# Fitting a helical minibinder to probable cystatin-15

How can a small protein cover exposed hydrophobic side chains that lie right beside acidic ones? This site on probable cystatin-15, from Laurasiatheria, poses that problem: methionine, proline and phenylalanines share the surface with carboxylates and the backbone groups of nearby loops.

Target sequence: MFLKAPLLLGLIALGPHVSSPNFVDISKSTTSFAMCVEFAVFQFNQDHLDEYAYKLLWVGRSQRKRWTMIFLMDLEMGRTTCKKYDEDIENCPLQEGSGKKKMDCTFVVDARPWFSQFTLLNSTCVQK

Starting binder, 63 residues in three helices: QSDAEMIKKIIKRLIKKGGNKQTLQFAKRLIKILKRQNGDEEEVEELELEVEEVEEEIEAESQ

Predicted complex (target, then binder):
Amino acid sequence: MFLKAPLLLGLIALGPHVSSPNFVDISKSTTSFAMCVEFAVFQFNQDHLDEYAYKLLWVGRSQRKRWTMIFLMDLEMGRTTCKKYDEDIENCPLQEGSGKKKMDCTFVVDARPWFSQFTLLNSTCVQK
Amino acid sequence: QSDAEMIKKIIKRLIKKGGNKQTLQFAKRLIKILKRQNGDEEEVEELELEVEEVEEEIEAESQ
């Protein structure tokens, strides 16, 4: 069962963990995976309560479920000085000192690129 | 070739759907992926301009 509800910062994990052996490693540069990473970061910023936007710092696991277009990714994101509705988050510097905040998240994304549809199936985040 | 065509179609649908800054931000991120795919430089510039035009329309409407 996949849950299509938007995820919120501090979301209580709903239980579905998809680290089964059906997920295999893929290249981070795979086009569909790269699009899913951007979607996951975008969705995180849209859903979380923090007024500041987060940007991608590092990609850990990069995996795809066999015979599907379902992707699993470990992302480290950092809190920037820009607001989440600002236009160019990629070029925003990270907050330092007391505003420094990092999130380690595992996202599972169902990609249907032919319909321009991406669905966040699961999100589990831990503040570092 | 087929990856670049797929990304372009997705970007164009997001631009046409428009309506809010968040959707356009996602389109901008996908344009960066298209650039890495050695996409046609003129097509990339055209897409960037289309996104800017829609952003300006949204900004004007939100006054």

All structures and binding effects described here come from calculation rather than experiment. Each variant is built from the best design so far, the incumbent, and compared with it. Substitutions are always in the binder.

At the start, the binder's helix 1 lies against the target's Thr31, Met35 and the loop around Pro113. Helix 2 covers the target helix bearing Glu38 and Phe42, while helix 3 passes near target Glu87.

## Ile10Ser, Ile33Ser and Glu55Arg

What happens with serines in helices 1 and 2 and an arginine in helix 3?

Result: Predicted affinity is about unchanged, and the starting design stays. Both isoleucines packed against target Met35. Ser10 instead hydrogen-bonds to the backbone of target Pro113, while Ser33 only grazes target Ala34. Arg55 replaces a like-charge approach to target Glu87 with a salt bridge, so polar gains may offset lost packing.

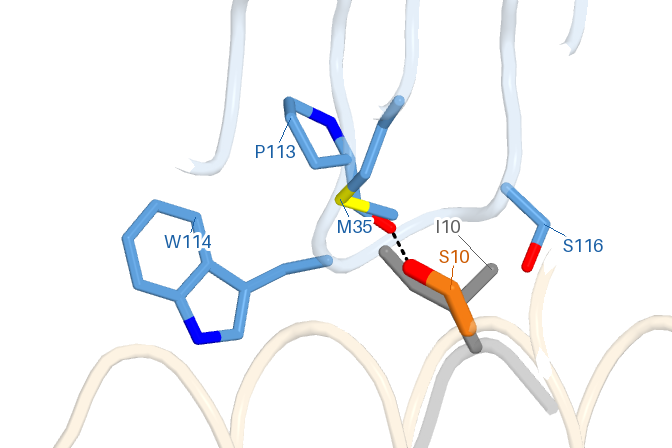
Ile10Ser beside target Met35, Pro113, Trp114 and Ser116, with the old side chain gray, the new one orange and target residues blue. The close-ups each come from a single predicted structure, whose polar contacts are dashed; the text follows the consensus of the predictions, so the two can differ.

## Ile10Val and Lys28Tyr

How does a smaller branched residue in helix 1 fare alongside a tyrosine in helix 2?

Result: The variant comes out ahead in the prediction and becomes the incumbent. Val10 keeps isoleucine's packing on target Met35 and Pro113 but leaves Ser116, and binder Met6 gains target Trp114. Lys28 only brushed target Glu87, and Tyr28 has no lasting contact. These contacts do not clearly explain the gain.

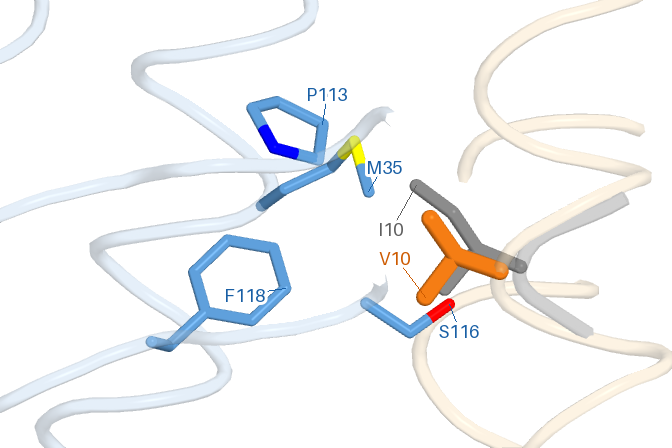
Ile10Val with target Met35, Pro113, Ser116 and Phe118.

## Lys32Arg and Ile33Val

Do two conservative substitutions in helix 2 matter?

Result: The pair is predicted to be harmless but is not kept. Position 32 trades a salt bridge with target Asp88 for packing on Glu90. The shorter Val33 still touches target Ala34 and Glu38 but no longer reaches Met35, a contact that seems dispensable here.

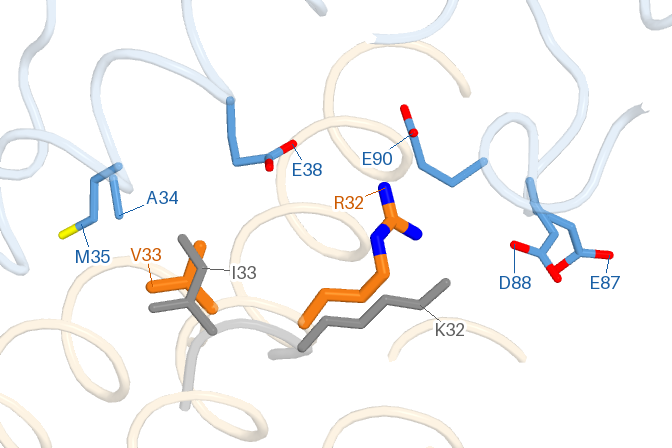
Ile33Val and Lys32Arg near target Ala34, Met35, Glu38, Asp88 and Glu90.

## Gln22Tyr, Phe26Met and Arg36Gly

What follows when helix 2 gains one ring, loses another and takes a glycine?

Result: The variant scores far below the incumbent and is dropped. The model finds no reliable way to dock it. Phe26 had nestled among target Glu38, Phe39, Phe42 and Phe118, where flexible methionine may poorly replace a flat ring. Tyr22 could also crowd glutamine's place on target Phe42 and Gln46, and glycine could weaken the helix.

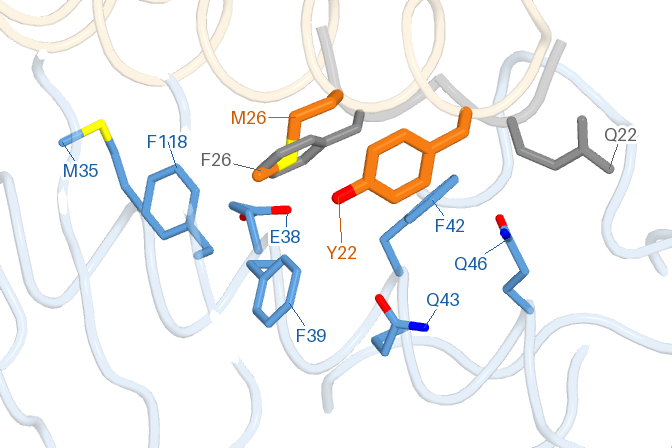
Phe26Met and Gln22Tyr with target Phe39, Phe42, Gln46 and Phe118.

## Gln25Glu, Phe26Tyr and Gln37Ser

How does helix 2 respond to an acid and two hydroxyl groups?

Result: Predicted affinity decreases, so the incumbent stands. Gln25 hydrogen-bonded to the backbone of target Tyr85 and Asp86, whereas Glu25 merely skims that acidic loop and may be repelled. Tyr26 loses the contact with target Phe118, and Ser37 loses the hydrogen bond to target Thr31. Any of these could contribute.

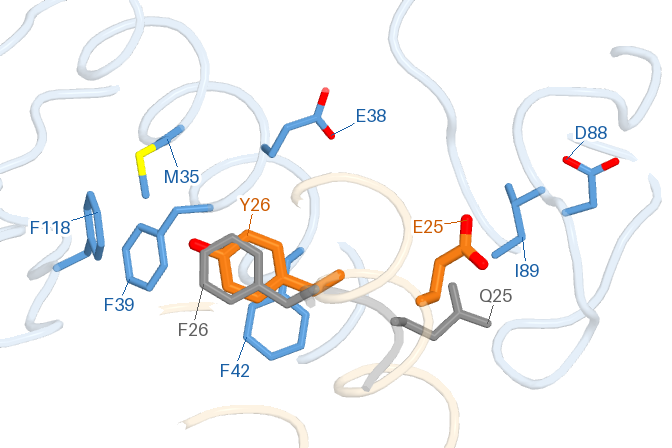
Phe26Tyr and Gln25Glu near target Phe39, Phe42, Asp88 and Phe118.

## Met6Phe, Lys32Arg and Gln37Met

What comes of a ring in helix 1, with arginine and methionine in helix 2?

Result: This combination is predicted to be helpful and is carried forward. Phe6 keeps target Thr31 and Pro113 and exchanges Trp114 for Met35, plausibly covering that hydrophobic patch better. Binder Lys17 gains a hydrogen bond to the backbone of target Phe115. Arg32 again moves from target Asp88 to Glu90, while Met37 gives up glutamine's bond to target Thr31. No substitution can take sole credit.

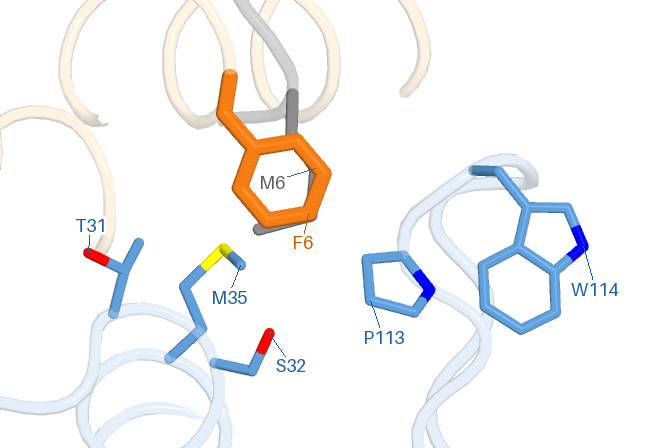
Met6Phe against target Thr31, Met35, Pro113 and Trp114.

## Lys17Met and Arg29Asn

What if helices 1 and 2 each give up a positive charge?

Result: By the model, the variant is much less likely to bind, and it is discarded. Its placement is uncertain. Arg29 had formed salt bridges with target Glu38 and Glu90 while lying across Val41 and Phe42, a role for which asparagine is short and uncharged. Methionine cannot supply Lys17's hydrogen bonds to the backbone of target Phe115 and Ser116.

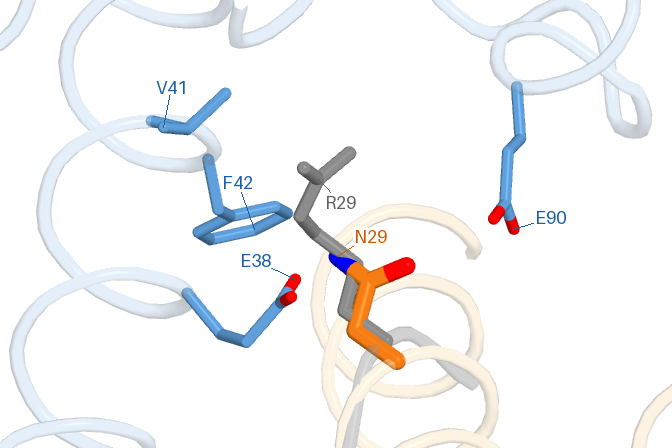
Arg29Asn with target Glu38, Val41, Phe42 and Glu90.

## Arg13Gln and Lys17Tyr

How do neutral polar residues compare with two basic ones in helix 1?

Result: They come out behind in the prediction and are not kept. Arg13 hydrogen-bonded to the backbone of target Trp114 and packed on Phe115 and Ser116, but Gln13 offers only a bond to Ser116. Tyr17 loses lysine's backbone bonds and finds no stable partner. Long, flexible donors seem to suit this loop's carbonyls.

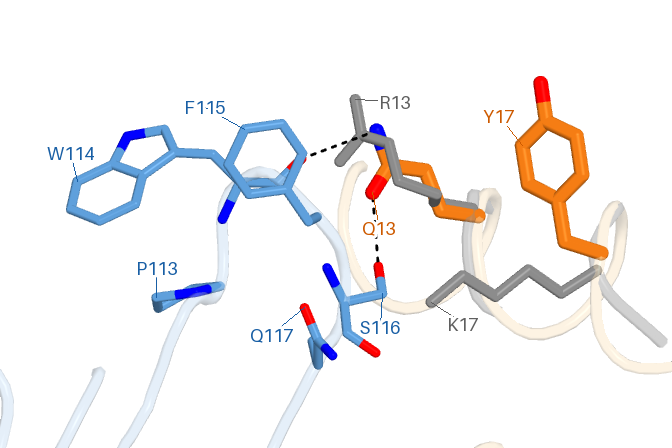
Arg13Gln and Lys17Tyr alongside target Trp114, Phe115 and Ser116.

## Phe6Leu, Arg13Asn, Leu14Val and Leu30Gln

What do three smaller residues in helix 1 and an amide in helix 2 do?

Result: The set is predicted to be very harmful and is rejected. No dependable complex emerges. Phe6 and Leu30 had both covered target Met35, while Arg13 and Leu14 had rested on target Ser116. Smaller or more polar replacements probably loosen both patches, though their effects cannot be separated.

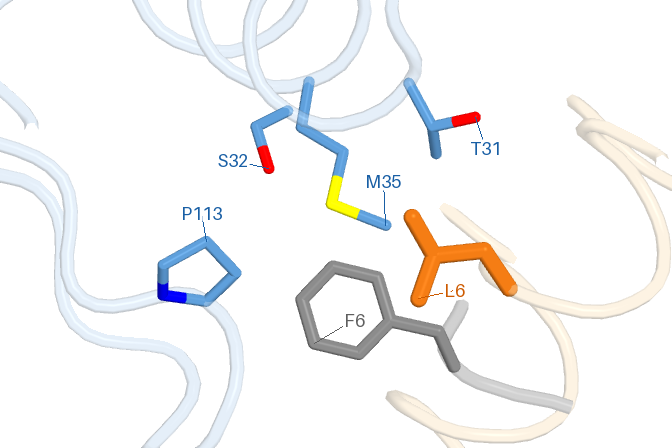
Phe6Leu near target Thr31, Ser32, Met35 and Pro113.

## Ile7Thr, Ile33Val, Asn38Gly and Glu55Lys

How does the binder fare with two isoleucines trimmed, a loop glycine and a charge reversal in helix 3?

Result: Predicted affinity increases, and all four substitutions are kept. Lys55 forms a salt bridge with target Glu87, which Glu55 did not engage, and binder Tyr28 now packs there too. Position 7 shifts from target Thr31 to Met35, Val33 retains only target Ala34, and position 38 remains out of contact. The charge pairing is a plausible contributor, although Arg55 made the same bridge in a variant with no net gain.

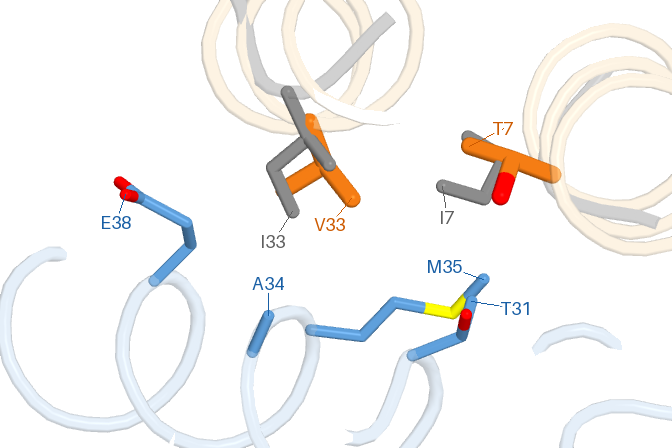
Ile33Val and Ile7Thr with target Thr31, Ala34, Met35 and Glu38.

## Lys9Arg and Phe26Arg

What is the effect of a new arginine in each of the first two helices?

Result: Predicted affinity decreases sharply, and the incumbent remains. The model cannot place this variant with confidence. Lys9 had scarcely met target Ser116, whereas Phe26 sat against target Phe39, Phe42 and Phe118. Putting a charge among those rings is the likelier problem, even with target Glu38 nearby.

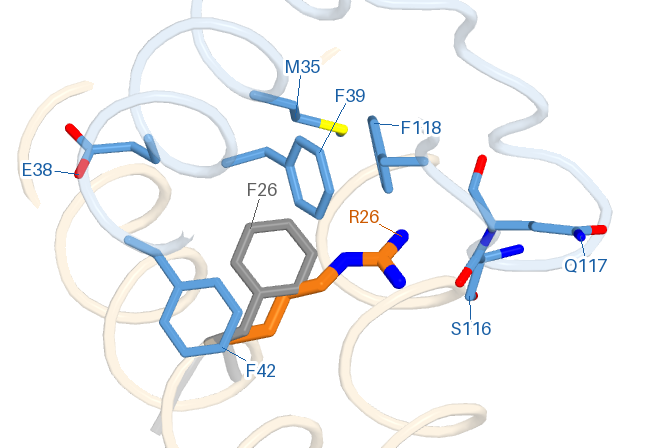
Phe26Arg, overlaid on the incumbent's pose, with target Glu38, Phe39, Phe42 and Phe118.

## Gly19Glu, Gln22Lys, Gln25Arg and Ile31Leu

What happens with a glutamate in the first loop, plus two basic residues and a leucine in helix 2?

Result: The variant scores level with the incumbent and is set aside. Lys22 packs on target Phe42 and Gln46 as glutamine did, while Arg25 sits more loosely against target Phe42 and Tyr85. Binder positions 19 and 31 have no persistent target contact before or after. This edge of the interface appears tolerant.

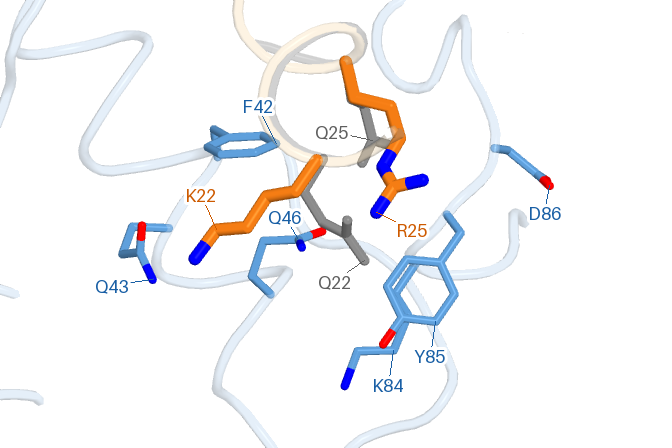
Gln25Arg and Gln22Lys near target Phe42, Gln46, Tyr85 and Asp86.

## Arg36Met and Val51Met

What do methionines in helices 2 and 3 bring?

Result: The model rates this variant more likely to bind, making it the incumbent. Position 36 exchanges a salt bridge with target Glu38 for packing on Ala34. Binder Val33 gains target Met35, and Leu30 gains target Glu38. Closer nonpolar packing may outweigh the lost ion pair. Position 51 stays off the interface, but could act through the binder's fold.

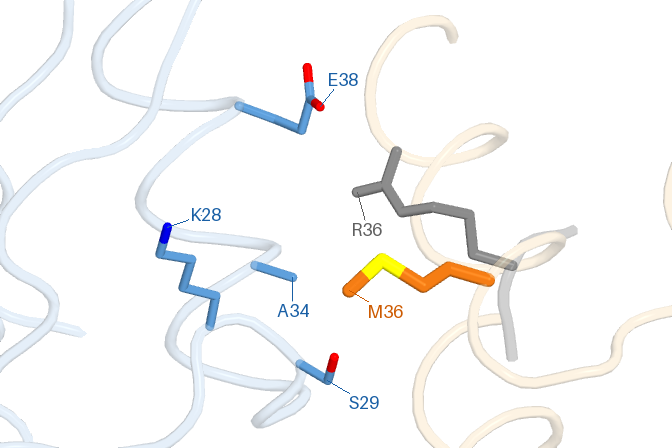
Arg36Met with target Lys28, Ser29, Ala34 and Glu38.

## Gln25Arg and Glu57Ala

Does adding a base to helix 2 and removing an acid from helix 3 make a difference?

Result: The prediction hardly moves, and neither substitution is kept. Arg25 packs on target Phe42 and Tyr85, trading glutamine's bond with the Tyr85 backbone for one with Gln46. Position 57 does not engage the target. One hydrogen bond seems to stand in for the other.

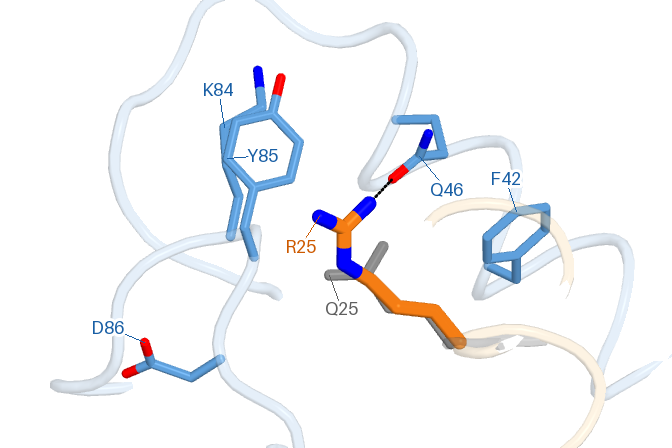
Gln25Arg beside target Phe42, Gln46 and Tyr85.

## Phe6Tyr, Val10Ile, Gln22Glu and Met37Gln

How do slightly larger residues in helix 1 combine with an acid and an amide in helix 2?

Result: The variant scores below the incumbent and is dropped. Phe6 covered target Met35, Pro113 and Trp114, but Tyr6 touches only Thr31, perhaps because its hydroxyl fits the nonpolar patch poorly. Ile10 loses target Ser116, and Glu22 loses target Gln46. Gln37 regains a hydrogen bond to target Thr31, while binder Asp3 loses its own.

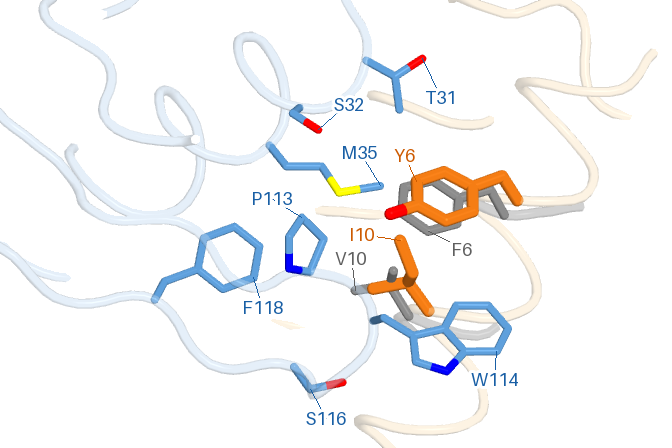
Val10Ile and Phe6Tyr with target Thr31, Met35, Pro113, Trp114 and Ser116.

## Leu14Tyr and Met37Leu

What follows from a tyrosine in helix 1 and a leucine in helix 2?

Result: The pair is predicted to be harmful and is not adopted. Tyr14 keeps leucine's contact with target Ser116, adds a bond to its backbone and reaches Phe118. However, binder Val10, Arg13 and Lys17 each lose a hydrogen bond to that target segment, suggesting that the ring displaces its neighbors. Leu37 also has less contact with target Thr31 than methionine had.

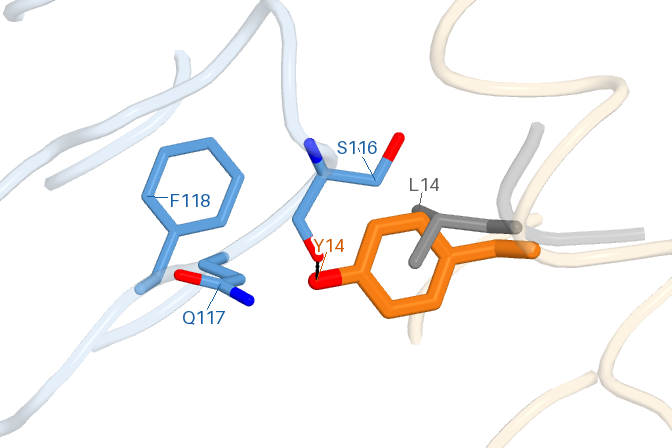
Leu14Tyr against target Ser116, Gln117 and Phe118.

## Lys21Leu, Gln22Lys and Gln25Arg

What happens when positive charge is rearranged at the start of helix 2?

Result: Predicted affinity holds steady, and so does the incumbent. Position 21 makes no sustained target contact either way. Lys22 preserves the packing on target Phe42 and Gln46, and Arg25 packs on target Phe42 and Tyr85 without glutamine's backbone bond. Neither forms a salt bridge, which may be why the charges add nothing.

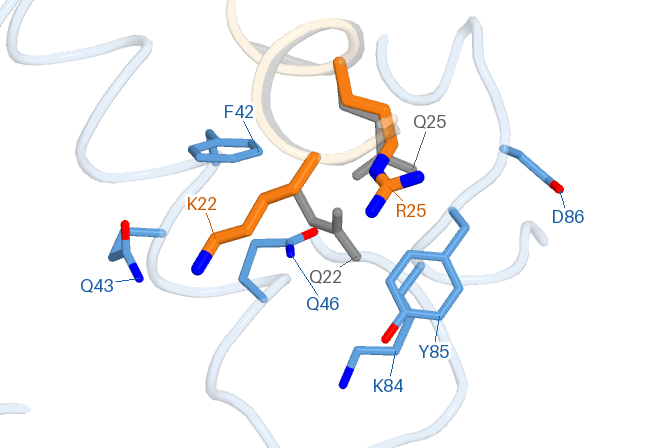
Gln25Arg and Gln22Lys with target Phe42, Gln46, Lys84 and Tyr85.

## Lys9Arg, Gln22Lys and Gln25Arg

How do the same two basic residues in helix 2 fare with an arginine in helix 1?

Result: The set is predicted to be harmless, with no gain, and is not kept. Arg9 only brushes target Ser116, as lysine did. Lys22 retains glutamine's contacts, and Arg25 switches its hydrogen bond from target Tyr85 to Gln46. Tolerance of Arg9 here points to Phe26Arg as the cause of the earlier large drop.

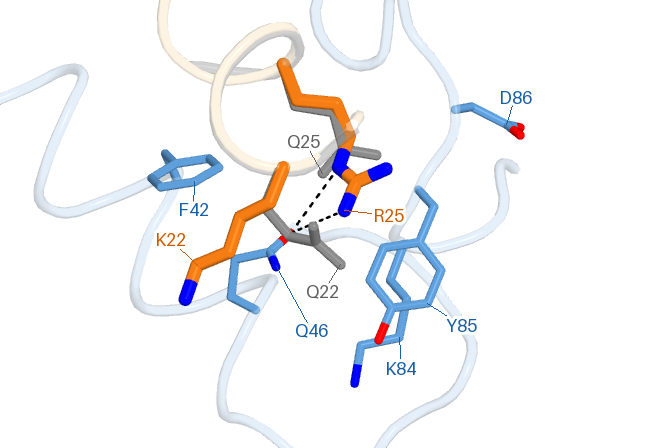
Gln25Arg and Gln22Lys beside target Phe42, Gln46, Tyr85 and Asp86.

## The overall best design

The best design is the one produced by Arg36Met and Val51Met: QSDAEFTKKVIKRLIKKGGNKQTLQFAYRLIRVLKMMGGDEEEVEELELEMEEVKEEIEAESQ

It also carries Met6Phe, Ile7Thr, Ile10Val, Lys28Tyr, Lys32Arg, Ile33Val, Gln37Met, Asn38Gly and Glu55Lys. It comes out far ahead of the start in the prediction, with a confidently modelled interface.

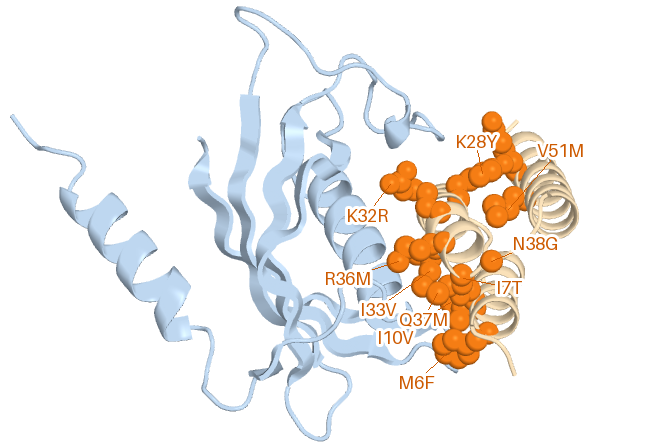
The whole final complex, with the target pale blue, the binder pale orange and side chains that differ from the start as orange spheres.

## What this target wants from a binder

The predictions favor a nonpolar center, although grouped substitutions leave individual contributions uncertain. Binder Phe26 sits among target Phe39, Phe42 and Phe118, and every variant replacing it falls behind. Binder Phe6, Val10, Leu30, Val33 and Met36 cover the patch formed by target Ala34, Met35 and Pro113.

Around that center, they favor long basic side chains with specific partners. Binder Arg13 and Lys17 bond to the target backbone from Trp114 to Ser116, Arg29 pairs with target Glu38 and Glu90, and Lys55 pairs with target Glu87. Binder positions 22 and 25 accept glutamine or a basic residue about equally.

The predictions argue against charge at binder position 26, tyrosine at 6, 14 or 26, and acids at 22 or 25. They also disfavor giving up the basic residues at 13, 17 and 29, or adding a contact at the expense of several neighboring ones.